# A helical minibinder for phage protein D

The target is phage protein D from the Pseudomonas aeruginosa group, and the sequence used here may represent a single domain of it.

Target sequence: MRLYGRRYRLELSKAGEYLVVEKLRVAFELTKSADSTPNQIRVRIWNLSRERIDQLLRGDFQSARLWAGYEELRLLFLADIIKIGVKREDMDWIVELECGDGDRDYHQSYVSQTLSAGTSSERLVGAALASMPNTSLGQLELPRPQRLPRARVLFGATRDVLSDLAGWQDANWSIQDGQLQILPYDRVLDDELILLSEETGMLGSPQLGDDGLTITCLLNPALRVGGQVRLESRLDWLNGDYKIVRIHYQGDALEQHWKSTVTVVNQQVRGKPGKERGDD

Starting minibinder, 93 residues: GEEDEQEIKNLFLALLQEFKRKGADKASDKEIEKESRKVLREIKKKGLKASEKDILRFFKIAARFVFPNAPEEIFERYVRLFKKVLKEFFKEQ

Folding the sequences together gives this model.
Amino acid sequence: MRLYGRRYRLELSKAGEYLVVEKLRVAFELTKSADSTPNQIRVRIWNLSRERIDQLLRGDFQSARLWAGYEELRLLFLADIIKIGVKREDMDWIVELECGDGDRDYHQSYVSQTLSAGTSSERLVGAALASMPNTSLGQLELPRPQRLPRARVLFGATRDVLSDLAGWQDANWSIQDGQLQILPYDRVLDDELILLSEETGMLGSPQLGDDGLTITCLLNPALRVGGQVRLESRLDWLNGDYKIVRIHYQGDALEQHWKSTVTVVNQQVRGKPGKERGDD
Amino acid sequence: GEEDEQEIKNLFLALLQEFKRKGADKASDKEIEKESRKVLREIKKKGLKASEKDILRFFKIAARFVFPNAPEEIFERYVRLFKKVLKEFFKEQ
């Protein structure tokens, strides 16, 4: 089988120091989800030099970024390096990286702050974000205006504060590519609608599971948790617009795997903030 | 197998999408039962293999996917009527 046009760029970094991998065999597997826990990433790199392996084992790098695509590269993930392994298979030396998106901030951030009466939800998010030095603001949707009725002490793990705040908004929160995202269940990201069809790289037929409809396609870095797809399949009763709740990516620079598996749900999207949905 | 499971789910999706298109609350009990019997006969005609318990589970999965915003009463109505028809179908087998 001939492999056309697939490309990647892997960067490992700490502060201003970078290690770039573009020509070696690299394999990756990752899942992005709407869950608040860090997205998990595994990367394998074949035959890095002994010097570079030593740099990794010393802890010279803390973050990993991977771009992937065809003619144009797009960011597939940004994540913390959690664990580094080195093993030998036949004549190859393989570095294995276990990474987590926003993992350090998720596990290590705490809030201890007194907030005055009248503090808005946006300022509460700001207080939480201030405790997360490696996380920037992504898409934030807080359609329910809320202000503290009285002064409160925020105390505890930042992930618990964010979970409480997201719960009030009927929303999920997560860290996606190092950016804090809060998105109500009935909302989608303000992003481009991605067409999934046989002509755009869809593989096989959509399959229904407990968590939603699963669609497999060629690797597409433009997919985003909370974004939308338009499905155009031969099963015409399934065609329509769906919200992405999970993306699994699997790629290998030398092997057959170069695909995305998207789990979508059939949720009606509310229009502007505050508008109720359904006929209940 | 897994191929049979997906084809059964596809039959349920087609059925339930048609009820959704017409209005989930517009169908009579007899209409839901009639169409459910037709789907079960199609499953048998195609030789698709699954236990009674699994077929009910697949129907529930498809209904939750098709009616994500419907009142729980509507979901429970479709499941109750389908379950009734399913029990009758397996007694006749």

The site combines several structural elements of the target. Strands supply Gln207, Leu208, Gly212, Leu213, Tyr242 and Val265, a helix supplies Trp237 and Leu238, and loops add Asp210 and the stretch from Asn266 to Val269. The starting binder meets this surface with helix 1, helix 3 and the loop that follows helix 3.

All structures and binding outcomes described here are computational estimates, and none has been measured. Each candidate carries one mutation and is compared with the template, meaning the best design up to that point.

## Helix 1 at the hydrophobic patch

The first candidate changes binder leucine 13 to methionine. In the starting design, this leucine rests against the target's Leu208, Trp237 and Leu238. The candidate is predicted to bind better, and it becomes the template. Methionine keeps the same partners, so any advantage probably lies in the fit: its unbranched, flexible chain may settle more easily among these hydrophobic side chains.

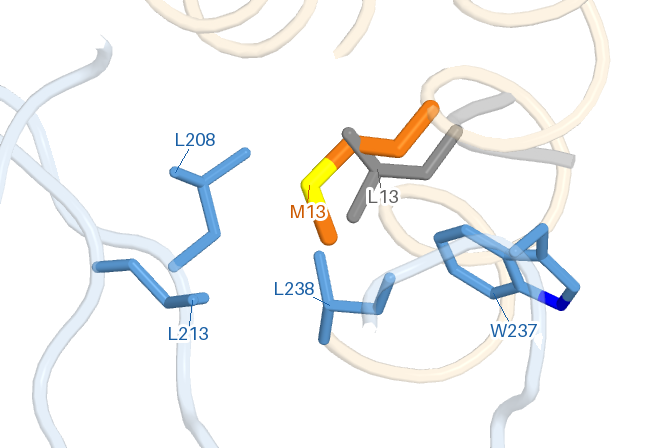
Leucine 13 to methionine, with the old side chain in gray, the new one in orange, and target residues Leu208, Leu213, Trp237 and Leu238 in blue. Only one of the repeated predictions is pictured each time, with dashes for its possible hydrogen bonds; the text counts only contacts that most of the models share.

At the same position, methionine 13 to isoleucine replaces the side chain now touching target Leu208, Trp237 and Leu238. Computed binding goes down sharply, and Met13 stays. The binder cannot be placed on the target reliably, leaving no new contacts to interpret. Since leucine and methionine are both accommodated, the likely problem is shape, as isoleucine branches right next to the backbone.

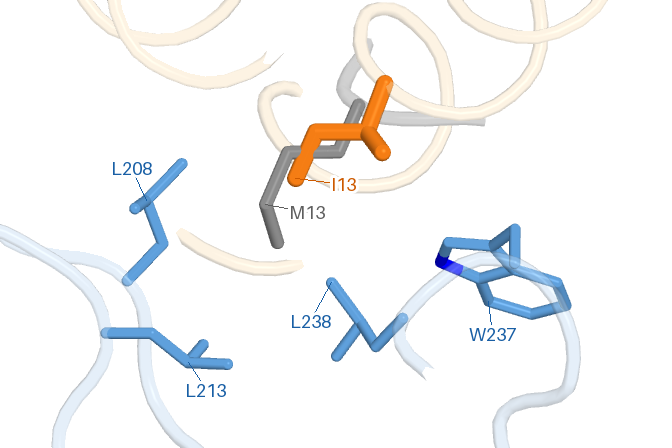
Methionine 13 to isoleucine, shown with target Leu208, Leu213, Trp237 and Leu238.

## Helix 3 and the adjoining loop

On helix 3, alanine 62 to valine enlarges a binder residue that only grazes target Leu208. The mutation is predicted to be strongly deleterious and is not kept. Valine makes fuller contact with Leu208, but the binder's Met13 loses its own contact with that residue. This suggests that added bulk at position 62 disturbs the way the two helices share the leucine.

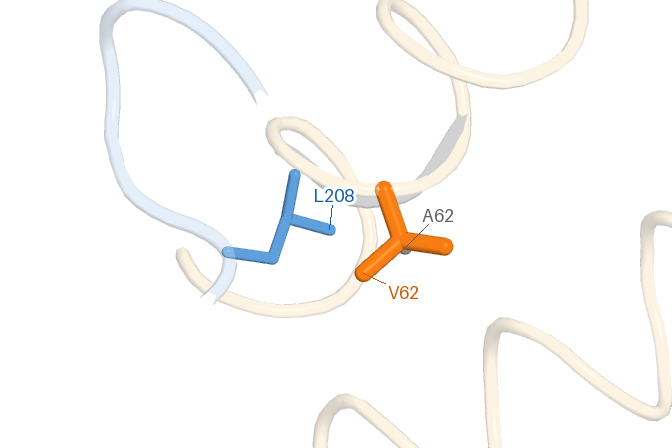
Alanine 62 to valine beside target Leu208, with the old binder laid onto the new pose.

The next candidate changes alanine 70 to leucine, at a binder loop position with no consistent target contact. It is expected to enhance affinity, and Leu70 joins Met13 in the template. The leucine has no steady partner on the target either, so direct contacts do not explain the gain. An effect on the loop's conformation is one possibility.

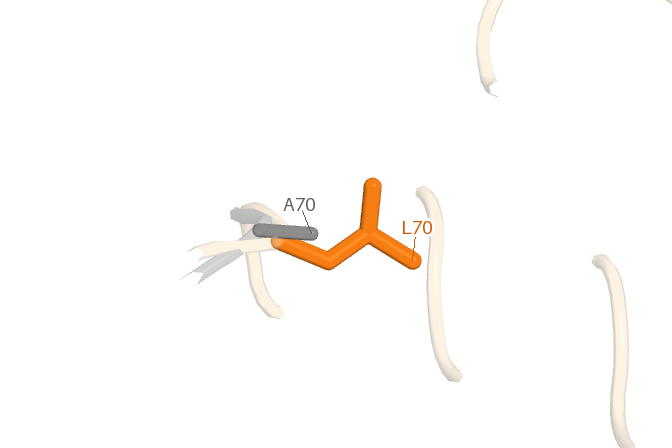
Alanine 70 to leucine, with the old binder superimposed on the new pose and no target residue near enough to draw.

In the same loop, proline 68 to glycine removes a ring that lies against target Asn266. Computed binding goes up, and Gly68 is carried forward. The glycine only brushes target Gln267, Gln268 and Val269, while binder Asn69 loses a contact with Gln268. Extra packing is therefore an unlikely cause. Glycine permits backbone angles that proline forbids, and it may let the binder's loop lie more comfortably along the target's.

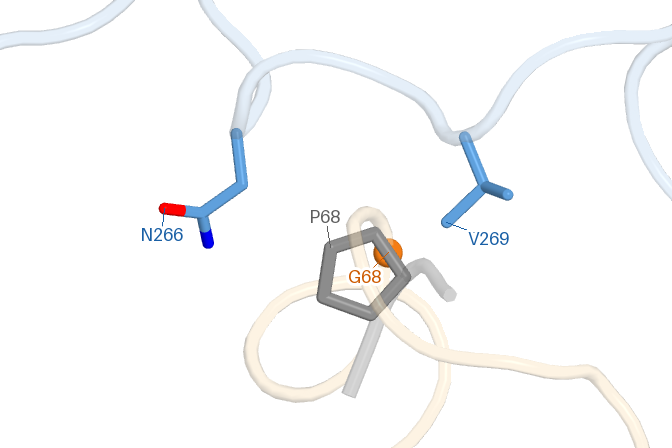
Proline 68 to glycine, near target Asn266 and Val269.

Arginine 64 to tyrosine alters a helix 3 residue that has no lasting contact with the target. This candidate is predicted to bind worse, so the template keeps Arg64. The tyrosine reaches Val269, Pro273 and Arg277 near the target's C-terminus, and binder Phe75 also comes to touch Arg277. These added contacts do not account for the loss, though pinning down a polar, probably mobile tail could cost more than it returns.

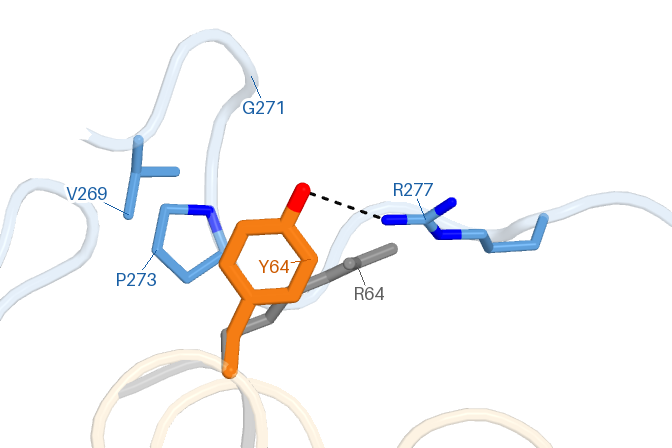
Arginine 64 to tyrosine with target Val269, Gly271, Pro273 and Arg277, the old binder overlaid on the new pose.

Further along the binder's loop, proline 71 to lysine introduces a positive charge at a position without a regular target partner. The mutation is predicted to be neutral, and the template is unchanged. Lysine finds no regular partner either, which fits a position lying outside the interface.

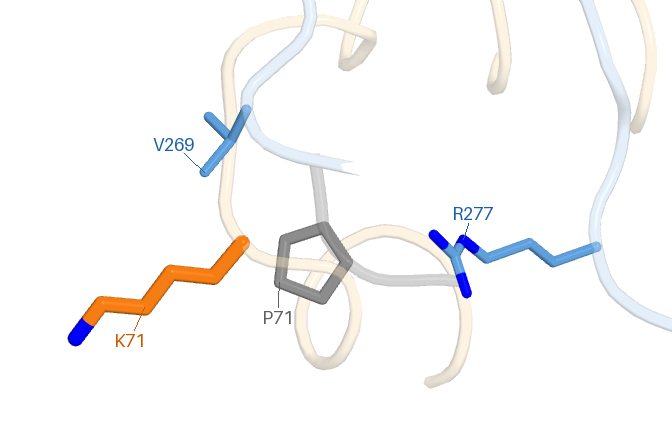
Proline 71 to lysine, shown with target Val269 and Arg277.

Glycine 68 to glutamine places a polar side chain where the binder lightly skims target Gln267, Gln268 and Val269. It is predicted to diminish binding greatly, and Gly68 remains. The loss comes even though glutamine lies against target Val265 and Asn266 and forms a hydrogen bond to the Asn266 backbone. Both proline and glutamine thus make firmer contacts than glycine yet fare worse, suggesting that backbone freedom or small size matters most here.

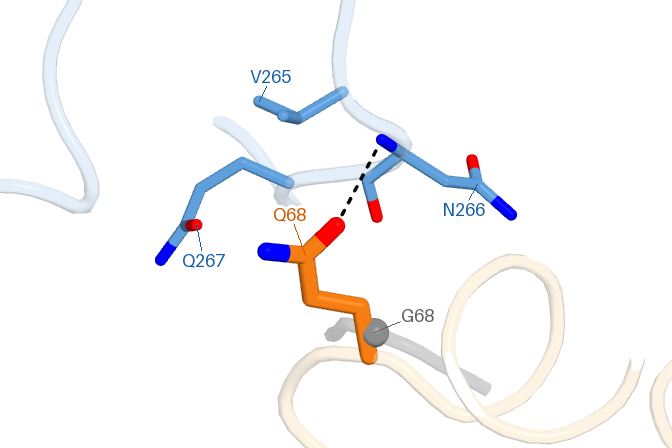
Glycine 68 to glutamine, alongside target Val265, Asn266 and Gln267.

## Helices 3 and 4

Isoleucine 61 to valine trims one carbon from a helix 3 side chain that contacts target Leu208 and Asp210. Computed binding stays about the same, and Ile61 is retained. Valine still meets Leu208 but no longer reaches Asp210, which implies that the contact with the aspartate contributes little.

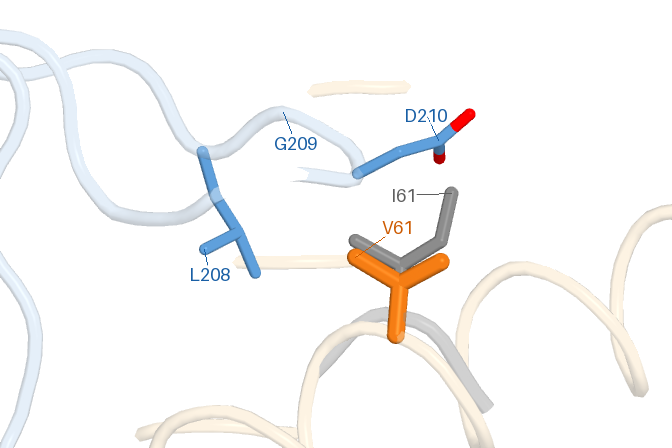
Isoleucine 61 to valine, with target Leu208, Gly209 and Asp210.

On helix 4, glutamate 72 to lysine reverses the charge of a binder residue that makes no persistent target contact. Affinity is expected to be essentially unchanged, and the template keeps the glutamate. Lysine likewise stays unengaged, so the sign of the charge here seems to matter little.

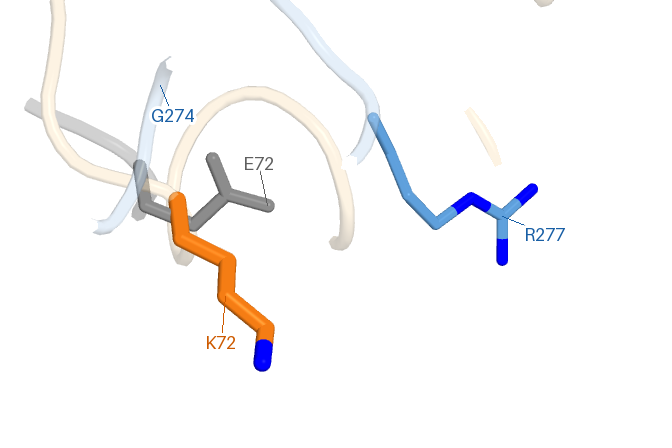
Glutamate 72 to lysine, shown with target Gly274 and Arg277.

Alanine 62 to phenylalanine puts an aromatic ring where the binder's methyl group just reaches target Leu208. The candidate is predicted to bind far worse and is set aside. No dependable bound arrangement emerges for it. Taken with the valine result, this points to a space too tight for larger side chains, even hydrophobic ones that would otherwise suit a leucine partner.

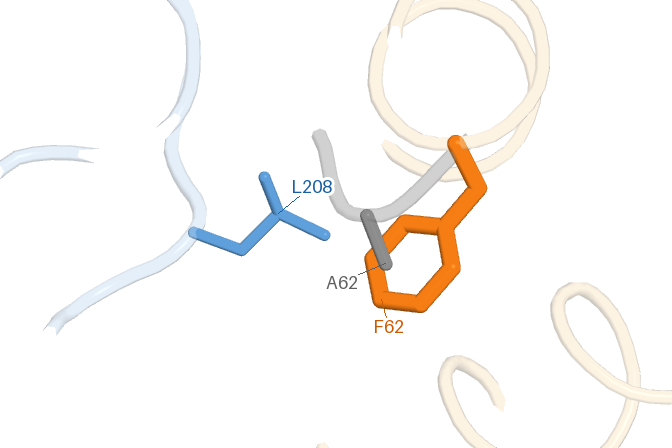
Alanine 62 to phenylalanine, next to target Leu208.

## Helix 1 along the target strand

Lysine 9 to histidine changes a binder residue that both lies against target Leu208 and hydrogen-bonds to its backbone. The mutation is expected to reduce affinity substantially, so Lys9 stays. Histidine still touches Leu208, but the hydrogen bond is gone and the binder shifts on the target. The short, rigid ring probably cannot match lysine, whose long aliphatic stem provides packing while delivering an amino group to the backbone.

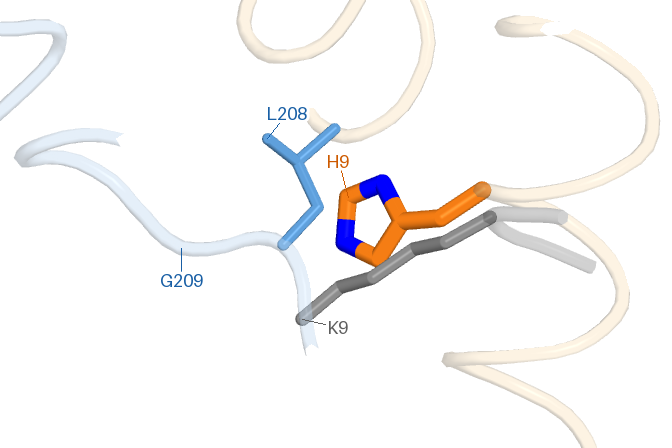
Lysine 9 to histidine, with target Leu208 and Gly209.

About one helical turn away, glutamine 6 to phenylalanine replaces a side chain that rests on target Gln207 and also hydrogen-bonds to the Leu208 backbone. Computed binding falls steeply, and Gln6 is kept. Phenylalanine preserves the Gln207 contact, but its ring cannot supply the hydrogen bond. The binder moves, with its Met13 losing contact with target Trp237 and its Gln17 coming to rest against that ring. The missing bond plausibly helps to hold helix 1 in register.

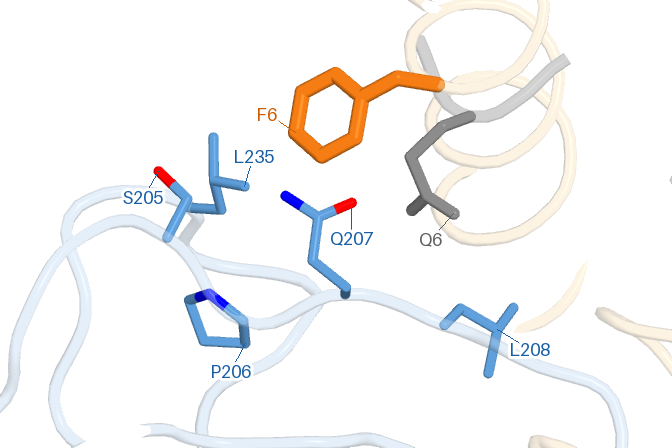
Glutamine 6 to phenylalanine, among target Ser205, Pro206, Gln207, Leu208 and Leu235.

Glutamine 6 to glutamate substitutes a carboxylate for the amide of this same residue, the partner of target Gln207 and the Leu208 backbone. This is predicted to be highly deleterious, and the template again keeps Gln6. Glutamate makes only glancing contact with Gln207 and Leu208, and binder Lys9 no longer packs against Leu208. Glutamate has nearly the shape of glutamine, but its charged side chain, like that of phenylalanine, cannot donate a hydrogen bond. The amide's donor group is therefore the likely requirement.

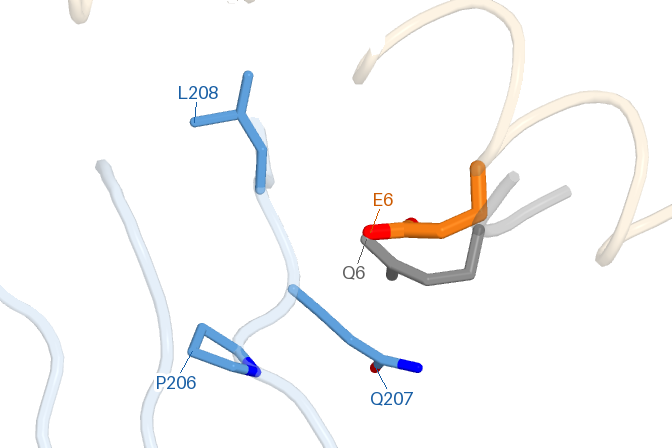
Glutamine 6 to glutamate, beside target Pro206, Gln207 and Leu208.

## The interface as a whole

The best design combines leucine 13 to methionine, proline 68 to glycine and alanine 70 to leucine. It is predicted to bind far better than the starting design, and its interface is modelled with confidence.

Final sequence: GEEDEQEIKNLFMALLQEFKRKGADKASDKEIEKESRKVLREIKKKGLKASEKDILRFFKIAARFVFGNLPEEIFERYVRLFKKVLKEFFKEQ

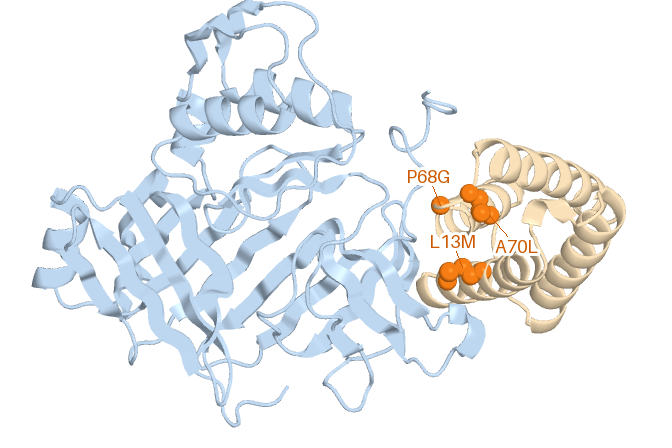
The whole final complex, with the target in pale blue, the binder in pale orange and the side chains that differ from the start as orange spheres.

The predictions favor a binder organized around target Leu208, recognizing both its side chain and its backbone. Binder Met13, Ile61 and Phe65 gather around this leucine, while Gln6 and Lys9 hydrogen-bond to its main chain. On one side, binder Asn10, Met13 and Ala14 cover target Trp237. On the other, Phe65 contacts target Gly212, Leu213, Tyr242 and Val265 and uses its own backbone to hydrogen-bond to Asn266, which binder Asn69 also touches. Positions 10, 14, 65 and 69 are not varied in any candidate, so their roles rest on the modelled structure alone.

The favored side chains are long hydrogen-bond donors at positions 6 and 9, a flexible hydrophobic chain at 13, isoleucine or valine at 61, and a small residue at 62. In the loop, the predictions prefer glycine at 68 and, for reasons the contacts leave open, leucine at 70, while lysine makes little difference at 71 or 72. They weigh against isoleucine at 13, extra bulk at 62, and mutations that give up either hydrogen bond to the Leu208 backbone. They also disfavor tyrosine at 64 and glutamine at 68, where added contacts at the edge of the site come with weaker computed binding.